Interviewer: The surface this nanobody covers is a patch of helices, loops and nearby strand residues on a DUF7716 domain-containing protein from Gammaproteobacteria.

The target sequence is: MRLESNLENVMSEIDSFEWNLYAYIYPDNSICMSSLILIIDDAEEERGDDDEPIYPVAKGYKSFLSVADLQSIKSNLLEQKPDYSQNELLSAVMHYYENDAFILINS

The starting nanobody is: EVQLVESGGGLVQPGGSLTLSCAASGFTSWINAMAWYRQAPGKKRELVAFIVEFGFTYYMDSVKGRFTISRDNAKNSVYLQMNSLRAEDTAVYYCAASERRDRDGSWGQGTLVTVSS

This is the structural model for those sequences.
């Protein structure tokens, strides 16, 4: 499977993806909801000497988070604040990516 | 070393029930997802159900309303309660799990479920 999308669409549909897929992100000035995302099945991809899949690297994508990670982030955020905003969702994703921890929110 | 150990498989009549269990050990981070797959003879392995941390669940259409996945985080265990079993549910059932940023997941050895009239 190879799906090109963006972070907003991926997060809106994240519960429909198989948990063991992996998200790659196209580097840009800053990560935002319009950031380009490539979802692939890493187990089906040939890997280079650095243990990275050749296809996403050749297209200029970098490793981001697994689908299971993204599903867990969304589920954690829903548990904290069922009416979270899109900005809060982005913050939760970025906090997890940068800190290896779930964001804690109170509003 | 990551280990996933399934149990609870066996022979059951159509309409019967069975509970599968899977215990996970050897993970170096937290487990963010656990899943059950099955493979019938001559068929491709298929996703049956998964559960992420914080309670989100998924079920394939043919098992909705009959199967229930649950997890016990204190035991790092996942369960599959299978009710109203049918002959087409006959398969080897595999447990799978992932850690943070895990690209491949980890797999158990499988447990056989036979539904025979």

How do they meet?

Designer: Target W19, in a loop, lies among binder side chains from the framework and all three CDRs. CDR2 also covers the target helix around Q71, while CDR3 reaches target Y96 and several acidic residues. Numbering is sequential along each chain, with no antibody scheme. All structures and binding effects here are computed predictions, not laboratory measurements.

Interviewer: Each candidate alters the template, meaning the best design so far. What does S98V in CDR3 do?

Designer: The modelled interaction gets weaker. The serine rests against target W19, and with valine the nanobody has no reliable placement. A branched side chain may fit poorly there.

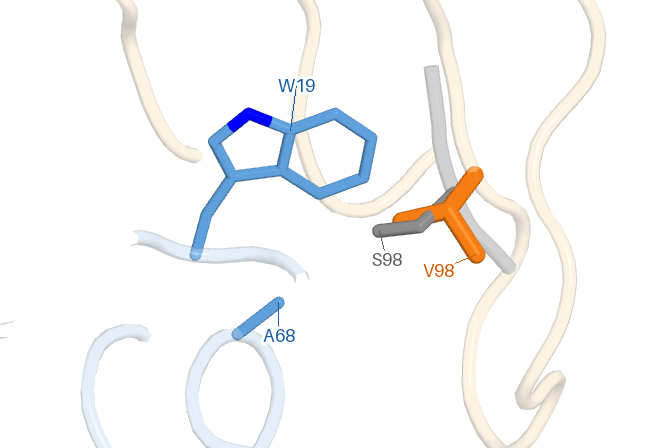
Binder S98V beside target W19 and A68, with the old side chain gray, the new one orange and target residues blue. These views use one predicted model apiece and draw its polar contacts as dashes; the text goes by what most predictions agree on, which may be fewer bonds.

Interviewer: And D102S, further along CDR3?

Designer: It is predicted to be highly advantageous, and this candidate becomes the template. Both residues only graze target Y22 and S66, so the contact changes lie elsewhere. Binder R100 shifts its packing from target D100 to target F102, and binder R101 gains packing and a hydrogen bond with target Y96, although binder D104 loses its salt bridge to target R47. Removing a negative charge near an acidic surface may let the loop settle better.

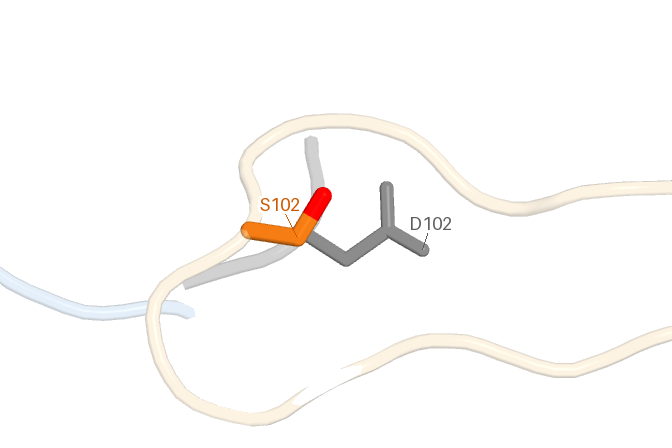
Binder D102S, with no target residue near enough to be drawn.

Interviewer: What about F56Y in CDR2?

Designer: The modelled interaction gets much weaker. Tyrosine keeps phenylalanine's packing against target D15 and adds a hydrogen bond to its backbone, so the contacts don't explain the loss.

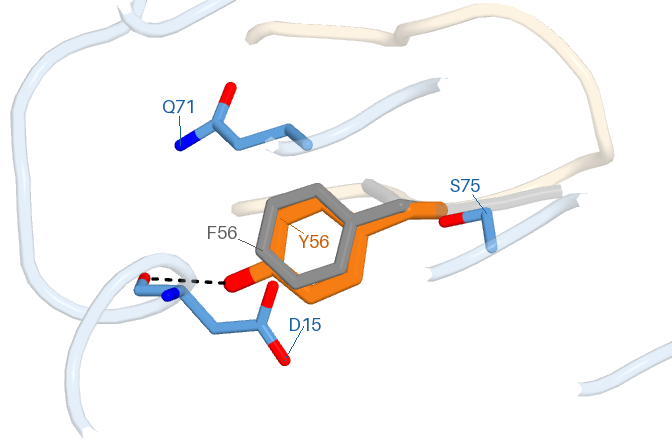
Binder F56Y with target D15, Q71 and S75.

Interviewer: How does F54L fare in the same loop?

Designer: This replacement is predicted to be severely damaging. Phenylalanine lies across target S75, N76, E79 and F102, whereas leucine yields no dependable binding arrangement. That patch probably needs the broad, flat ring.

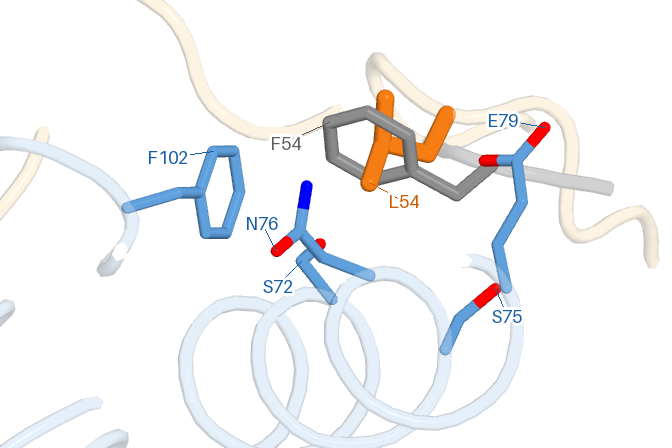
Binder F54L with target S72, S75, N76, E79 and F102.

Interviewer: And F50P, at the start of CDR2?

Designer: Proline is predicted to be tolerated, with about the same result, so the template keeps phenylalanine. The ring touches target W19 and Q71, while proline reaches only W19. Neighbours may compensate, since binder L47 now meets target W19 and binder F56 meets target Q71.

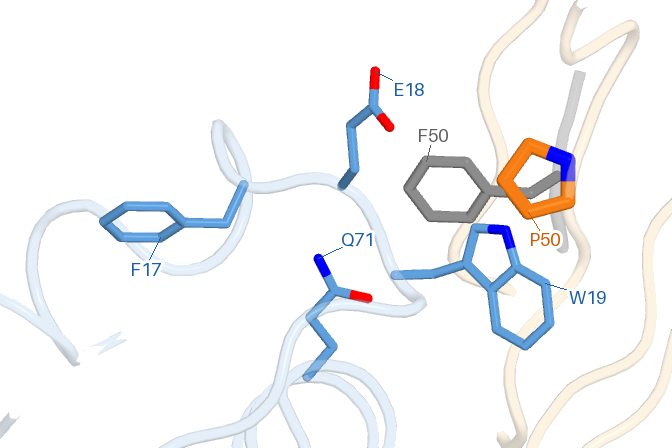
Binder F50P with target F17, E18, W19 and Q71.

Interviewer: What happens with A96F, at the base of CDR3?

Designer: It makes the modelled interaction far weaker. Alanine sits directly against target W19, and with phenylalanine no trustworthy complex emerges. There seems to be room for a methyl group but not for another ring.

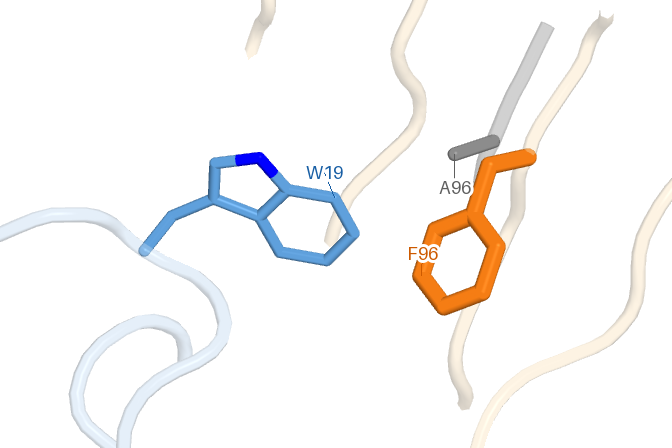
Binder A96F with target W19.

Interviewer: What does E53D do in CDR2?

Designer: It is predicted to be damaging. Glutamate hydrogen-bonds to target S72, while aspartate merely rests against it. The charge is the same, so the shorter reach is a plausible cause.

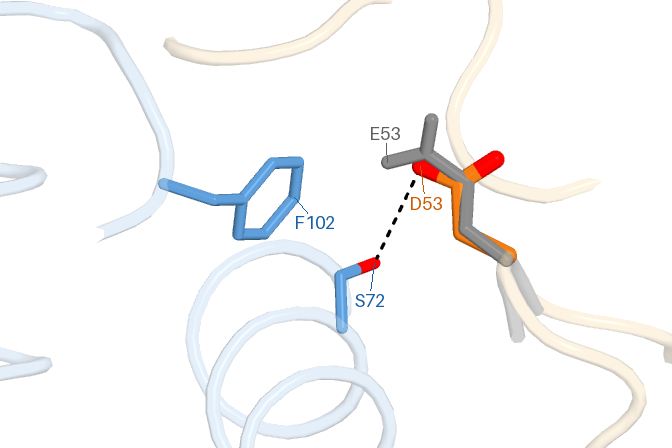
Binder E53D with target S72 and F102.

Interviewer: And next door, V52W?

Designer: Here the modelled interaction gets much weaker. Valine fits against Q71 and S72 on the target helix, but the tryptophan candidate cannot be placed with confidence. Its bulk probably holds CDR2 off the helix.

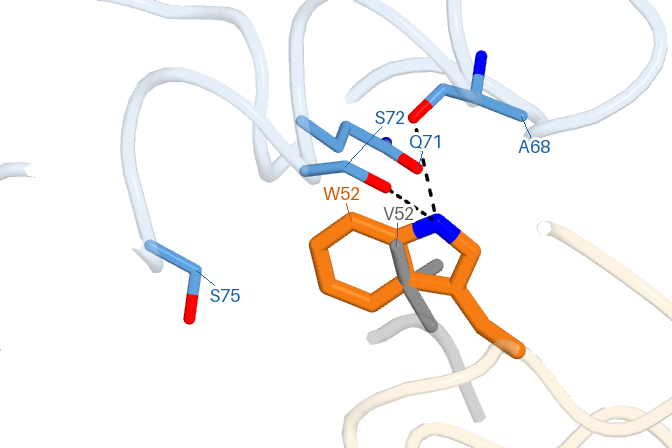
Binder V52W with target A68, Q71, S72 and S75.

Interviewer: Back in CDR3, what about S102T?

Designer: The modelled interaction is essentially unchanged, and serine stays. Threonine likewise skims target Y22 and S66, and also D69. Salt bridges appear from binder R103 to target D42 and from binder D104 to target R47, without a net benefit. Either small, neutral side chain seems to suit this position.

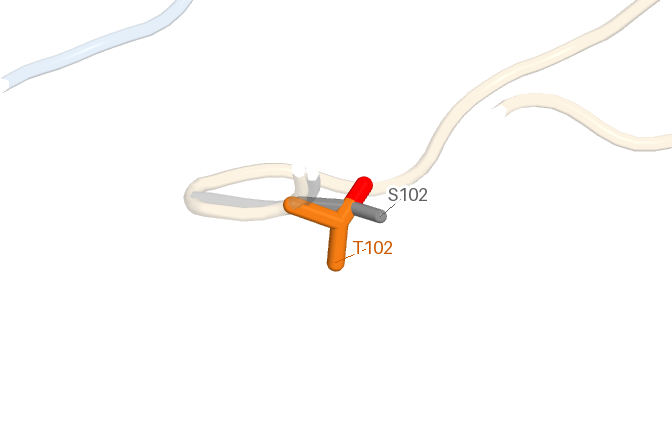
Binder S102T, with no target residue close enough to show.

Interviewer: How about G105V, toward the end of that loop?

Designer: The modelled interaction gets stronger, and the replacement joins the template. Glycine has no lasting contact with the target, whereas valine leans on target W19, probably covering more of its hydrophobic ring. Elsewhere, binder N32 gains a hydrogen bond to target S66 and the backbone of binder E53 gains one to target S72, while binder R101 loses its salt bridge to target D100.

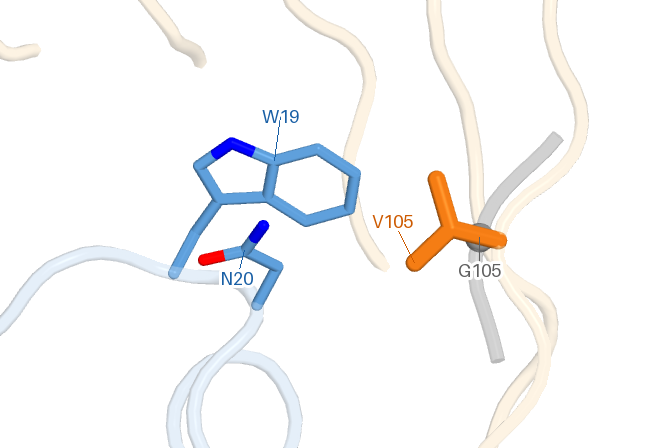
Binder G105V with target W19 and N20.

Interviewer: What does A35K do in CDR1?

Designer: Lysine is predicted to be very damaging. This alanine also lies against target W19, and the candidate has no credible bound position. A long, charged side chain is probably hard to bury beside the tryptophan.

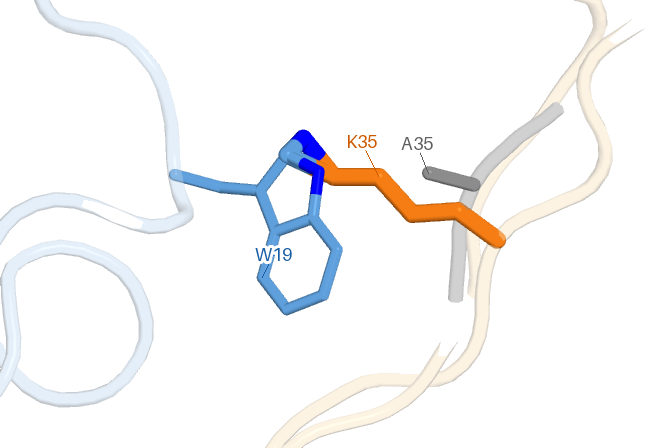
Binder A35K with target W19.

Interviewer: And V52Y in CDR2?

Designer: The modelled interaction becomes far weaker. In this template, valine touches target A68 and Q71. Tyrosine meets target Q71 and S72 and hydrogen-bonds to Q71, but binder F50 loses its contact with that glutamine, and binder L47 loses target E18. Together with the tryptophan result, this suggests that large rings disturb the surrounding fit.

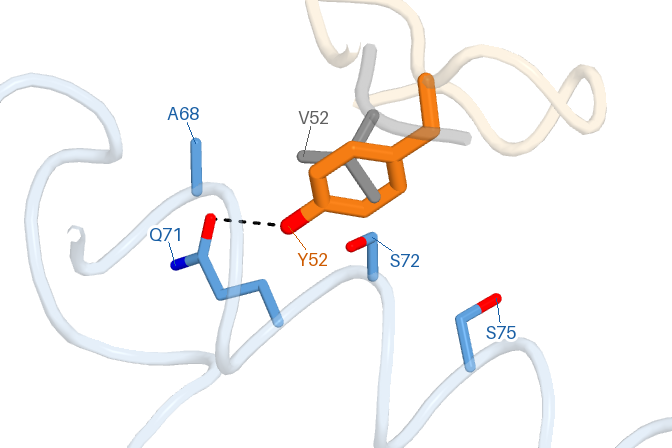
Binder V52Y with target A68, Q71, S72 and S75.

Interviewer: What comes of R100Y in CDR3?

Designer: That replacement is predicted to be damaging. Arginine lies along target Y96 and F102. Tyrosine keeps the first contact but trades the second for packing and a hydrogen bond with target D100, and binder R101 loses its bond to the backbone of target Y96. A flexible, positive side chain may better suit this aromatic and acidic patch.

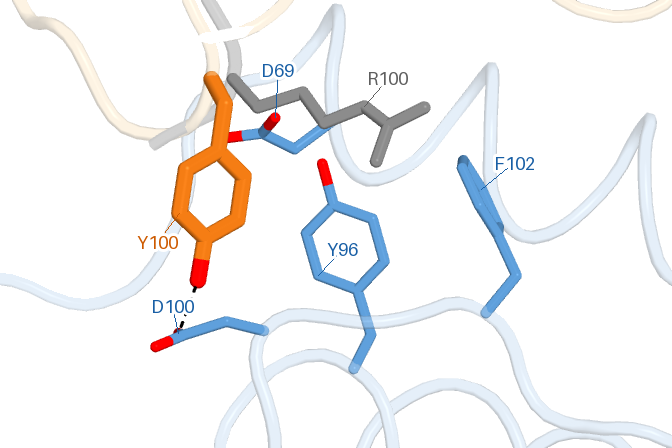
Binder R100Y with target D69, Y96, D100 and F102.

Interviewer: And S98L?

Designer: With leucine, the modelled interaction gets much weaker. Serine now only brushes target W19 and A68. Leucine presses against W19, but binder E53 loses its backbone bond to target S72 and its contact with target F102. Valine was also unfavorable here, so the position appears to prefer something small or polar.

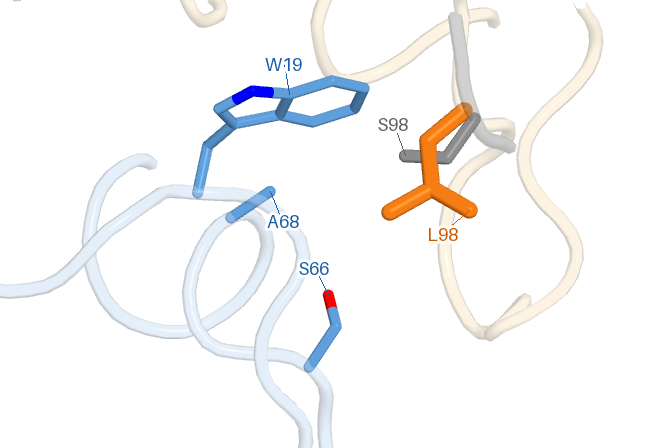
Binder S98L with target W19, S66 and A68.

Interviewer: How does A35P fare in CDR1?

Designer: It is predicted to be strongly damaging. Proline touches target W19 as alanine does, but binder N32 loses its bond to target S66 and binder L47 parts from target E18. Proline restricts the backbone and lacks an amide hydrogen, so it may distort this part of the nanobody.

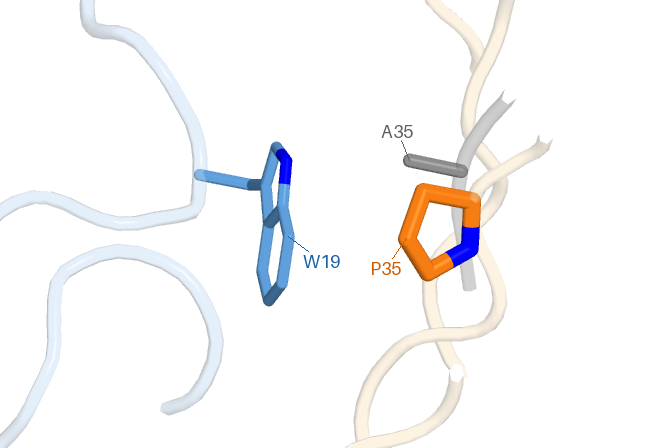
Binder A35P with target W19.

Interviewer: What about N32H, also in CDR1?

Designer: A much weaker modelled interaction results. Asparagine hydrogen-bonds to target S66 and D69. Histidine keeps the D69 bond and rests against target A68 and D69, but gives up the bond to S66. The compact amide seems better shaped to bridge these polar groups.

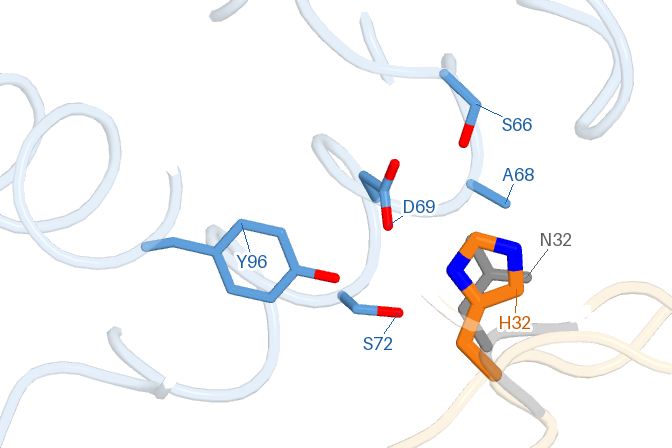
Binder N32H with target S66, A68, D69, S72 and Y96.

Interviewer: And Y58K in CDR2?

Designer: This one is predicted to be advantageous and is carried into the template. Tyrosine makes no consistent contact with the target, while lysine hydrogen-bonds to the backbone of target S16. Its flexible chain presumably brings the amino group to a carbonyl that the rigid ring cannot reach.

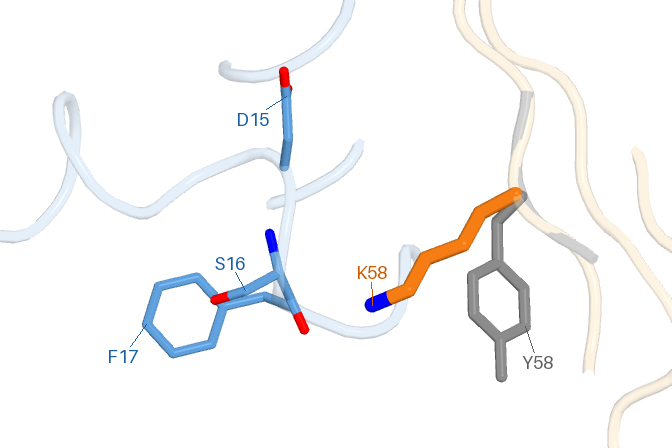
Binder Y58K with target D15, S16 and F17.

Interviewer: What does F56M do nearby?

Designer: The modelled interaction gets weaker, so phenylalanine stays. Both side chains lie against target D15 and Q71, so their own contacts offer no explanation, although binder E53 loses its backbone bond to target S72. Alongside the tyrosine result, this suggests a preference for a plain aromatic ring.

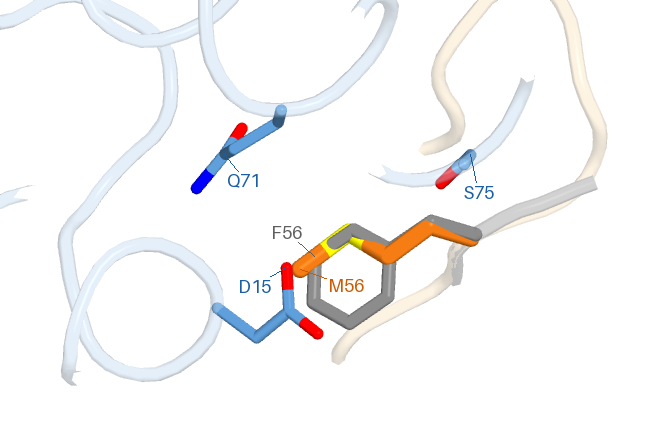
Binder F56M with target D15, Q71 and S75.

Interviewer: Which design comes out best overall?

Designer: The one carrying Y58K/D102S/G105V. Its modelled interaction is far stronger than the starting nanobody's, and its interface is predicted with confidence.

Its sequence is: EVQLVESGGGLVQPGGSLTLSCAASGFTSWINAMAWYRQAPGKKRELVAFIVEFGFTKYMDSVKGRFTISRDNAKNSVYLQMNSLRAEDTAVYYCAASERRSRDVSWGQGTLVTVSS

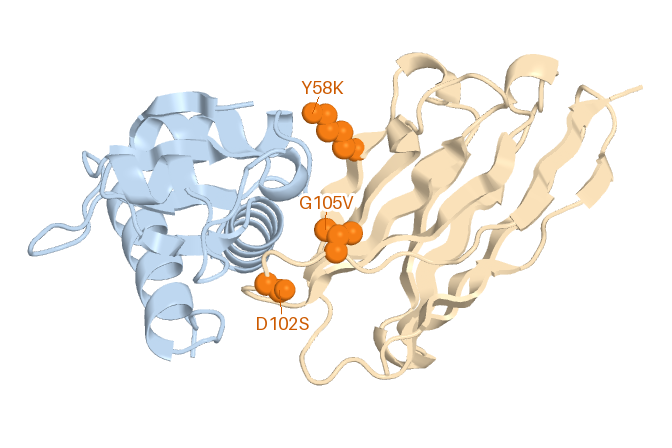
The whole final complex, with the target pale blue, the binder pale orange and the side chains changed by Y58K/D102S/G105V as orange spheres.

Interviewer: So what does this target want from a binder?

Designer: The predictions favor a close fit around target W19, with alanines at binder positions 35 and 96, serine at 98 and valine at 105. Binder A33, Y37, L47 and F50 complete that enclosure, and position 50 also accepts proline.

Along the target helix, they favor the hydrogen-bonding amide of binder N32, a compact V52, the longer acid at E53 and phenylalanines at 54 and 56. Beside these, binder K58 supplies a flexible donor for the backbone of target S16. In CDR3, they favor arginine at 100 against target Y96 and F102, and a small, neutral residue at binder position 102. Its neighbours R101 and R103 engage the target's backbone and acidic side chains, though no candidate varies them.

The predictions argue against bulk at binder positions 52, 96 and 98, lysine or proline at 35, and aspartate at 102. They also caution against judging a replacement by a new hydrogen bond: tyrosine makes one at each of binder positions 52, 56 and 100, and each time the modelled interaction gets weaker.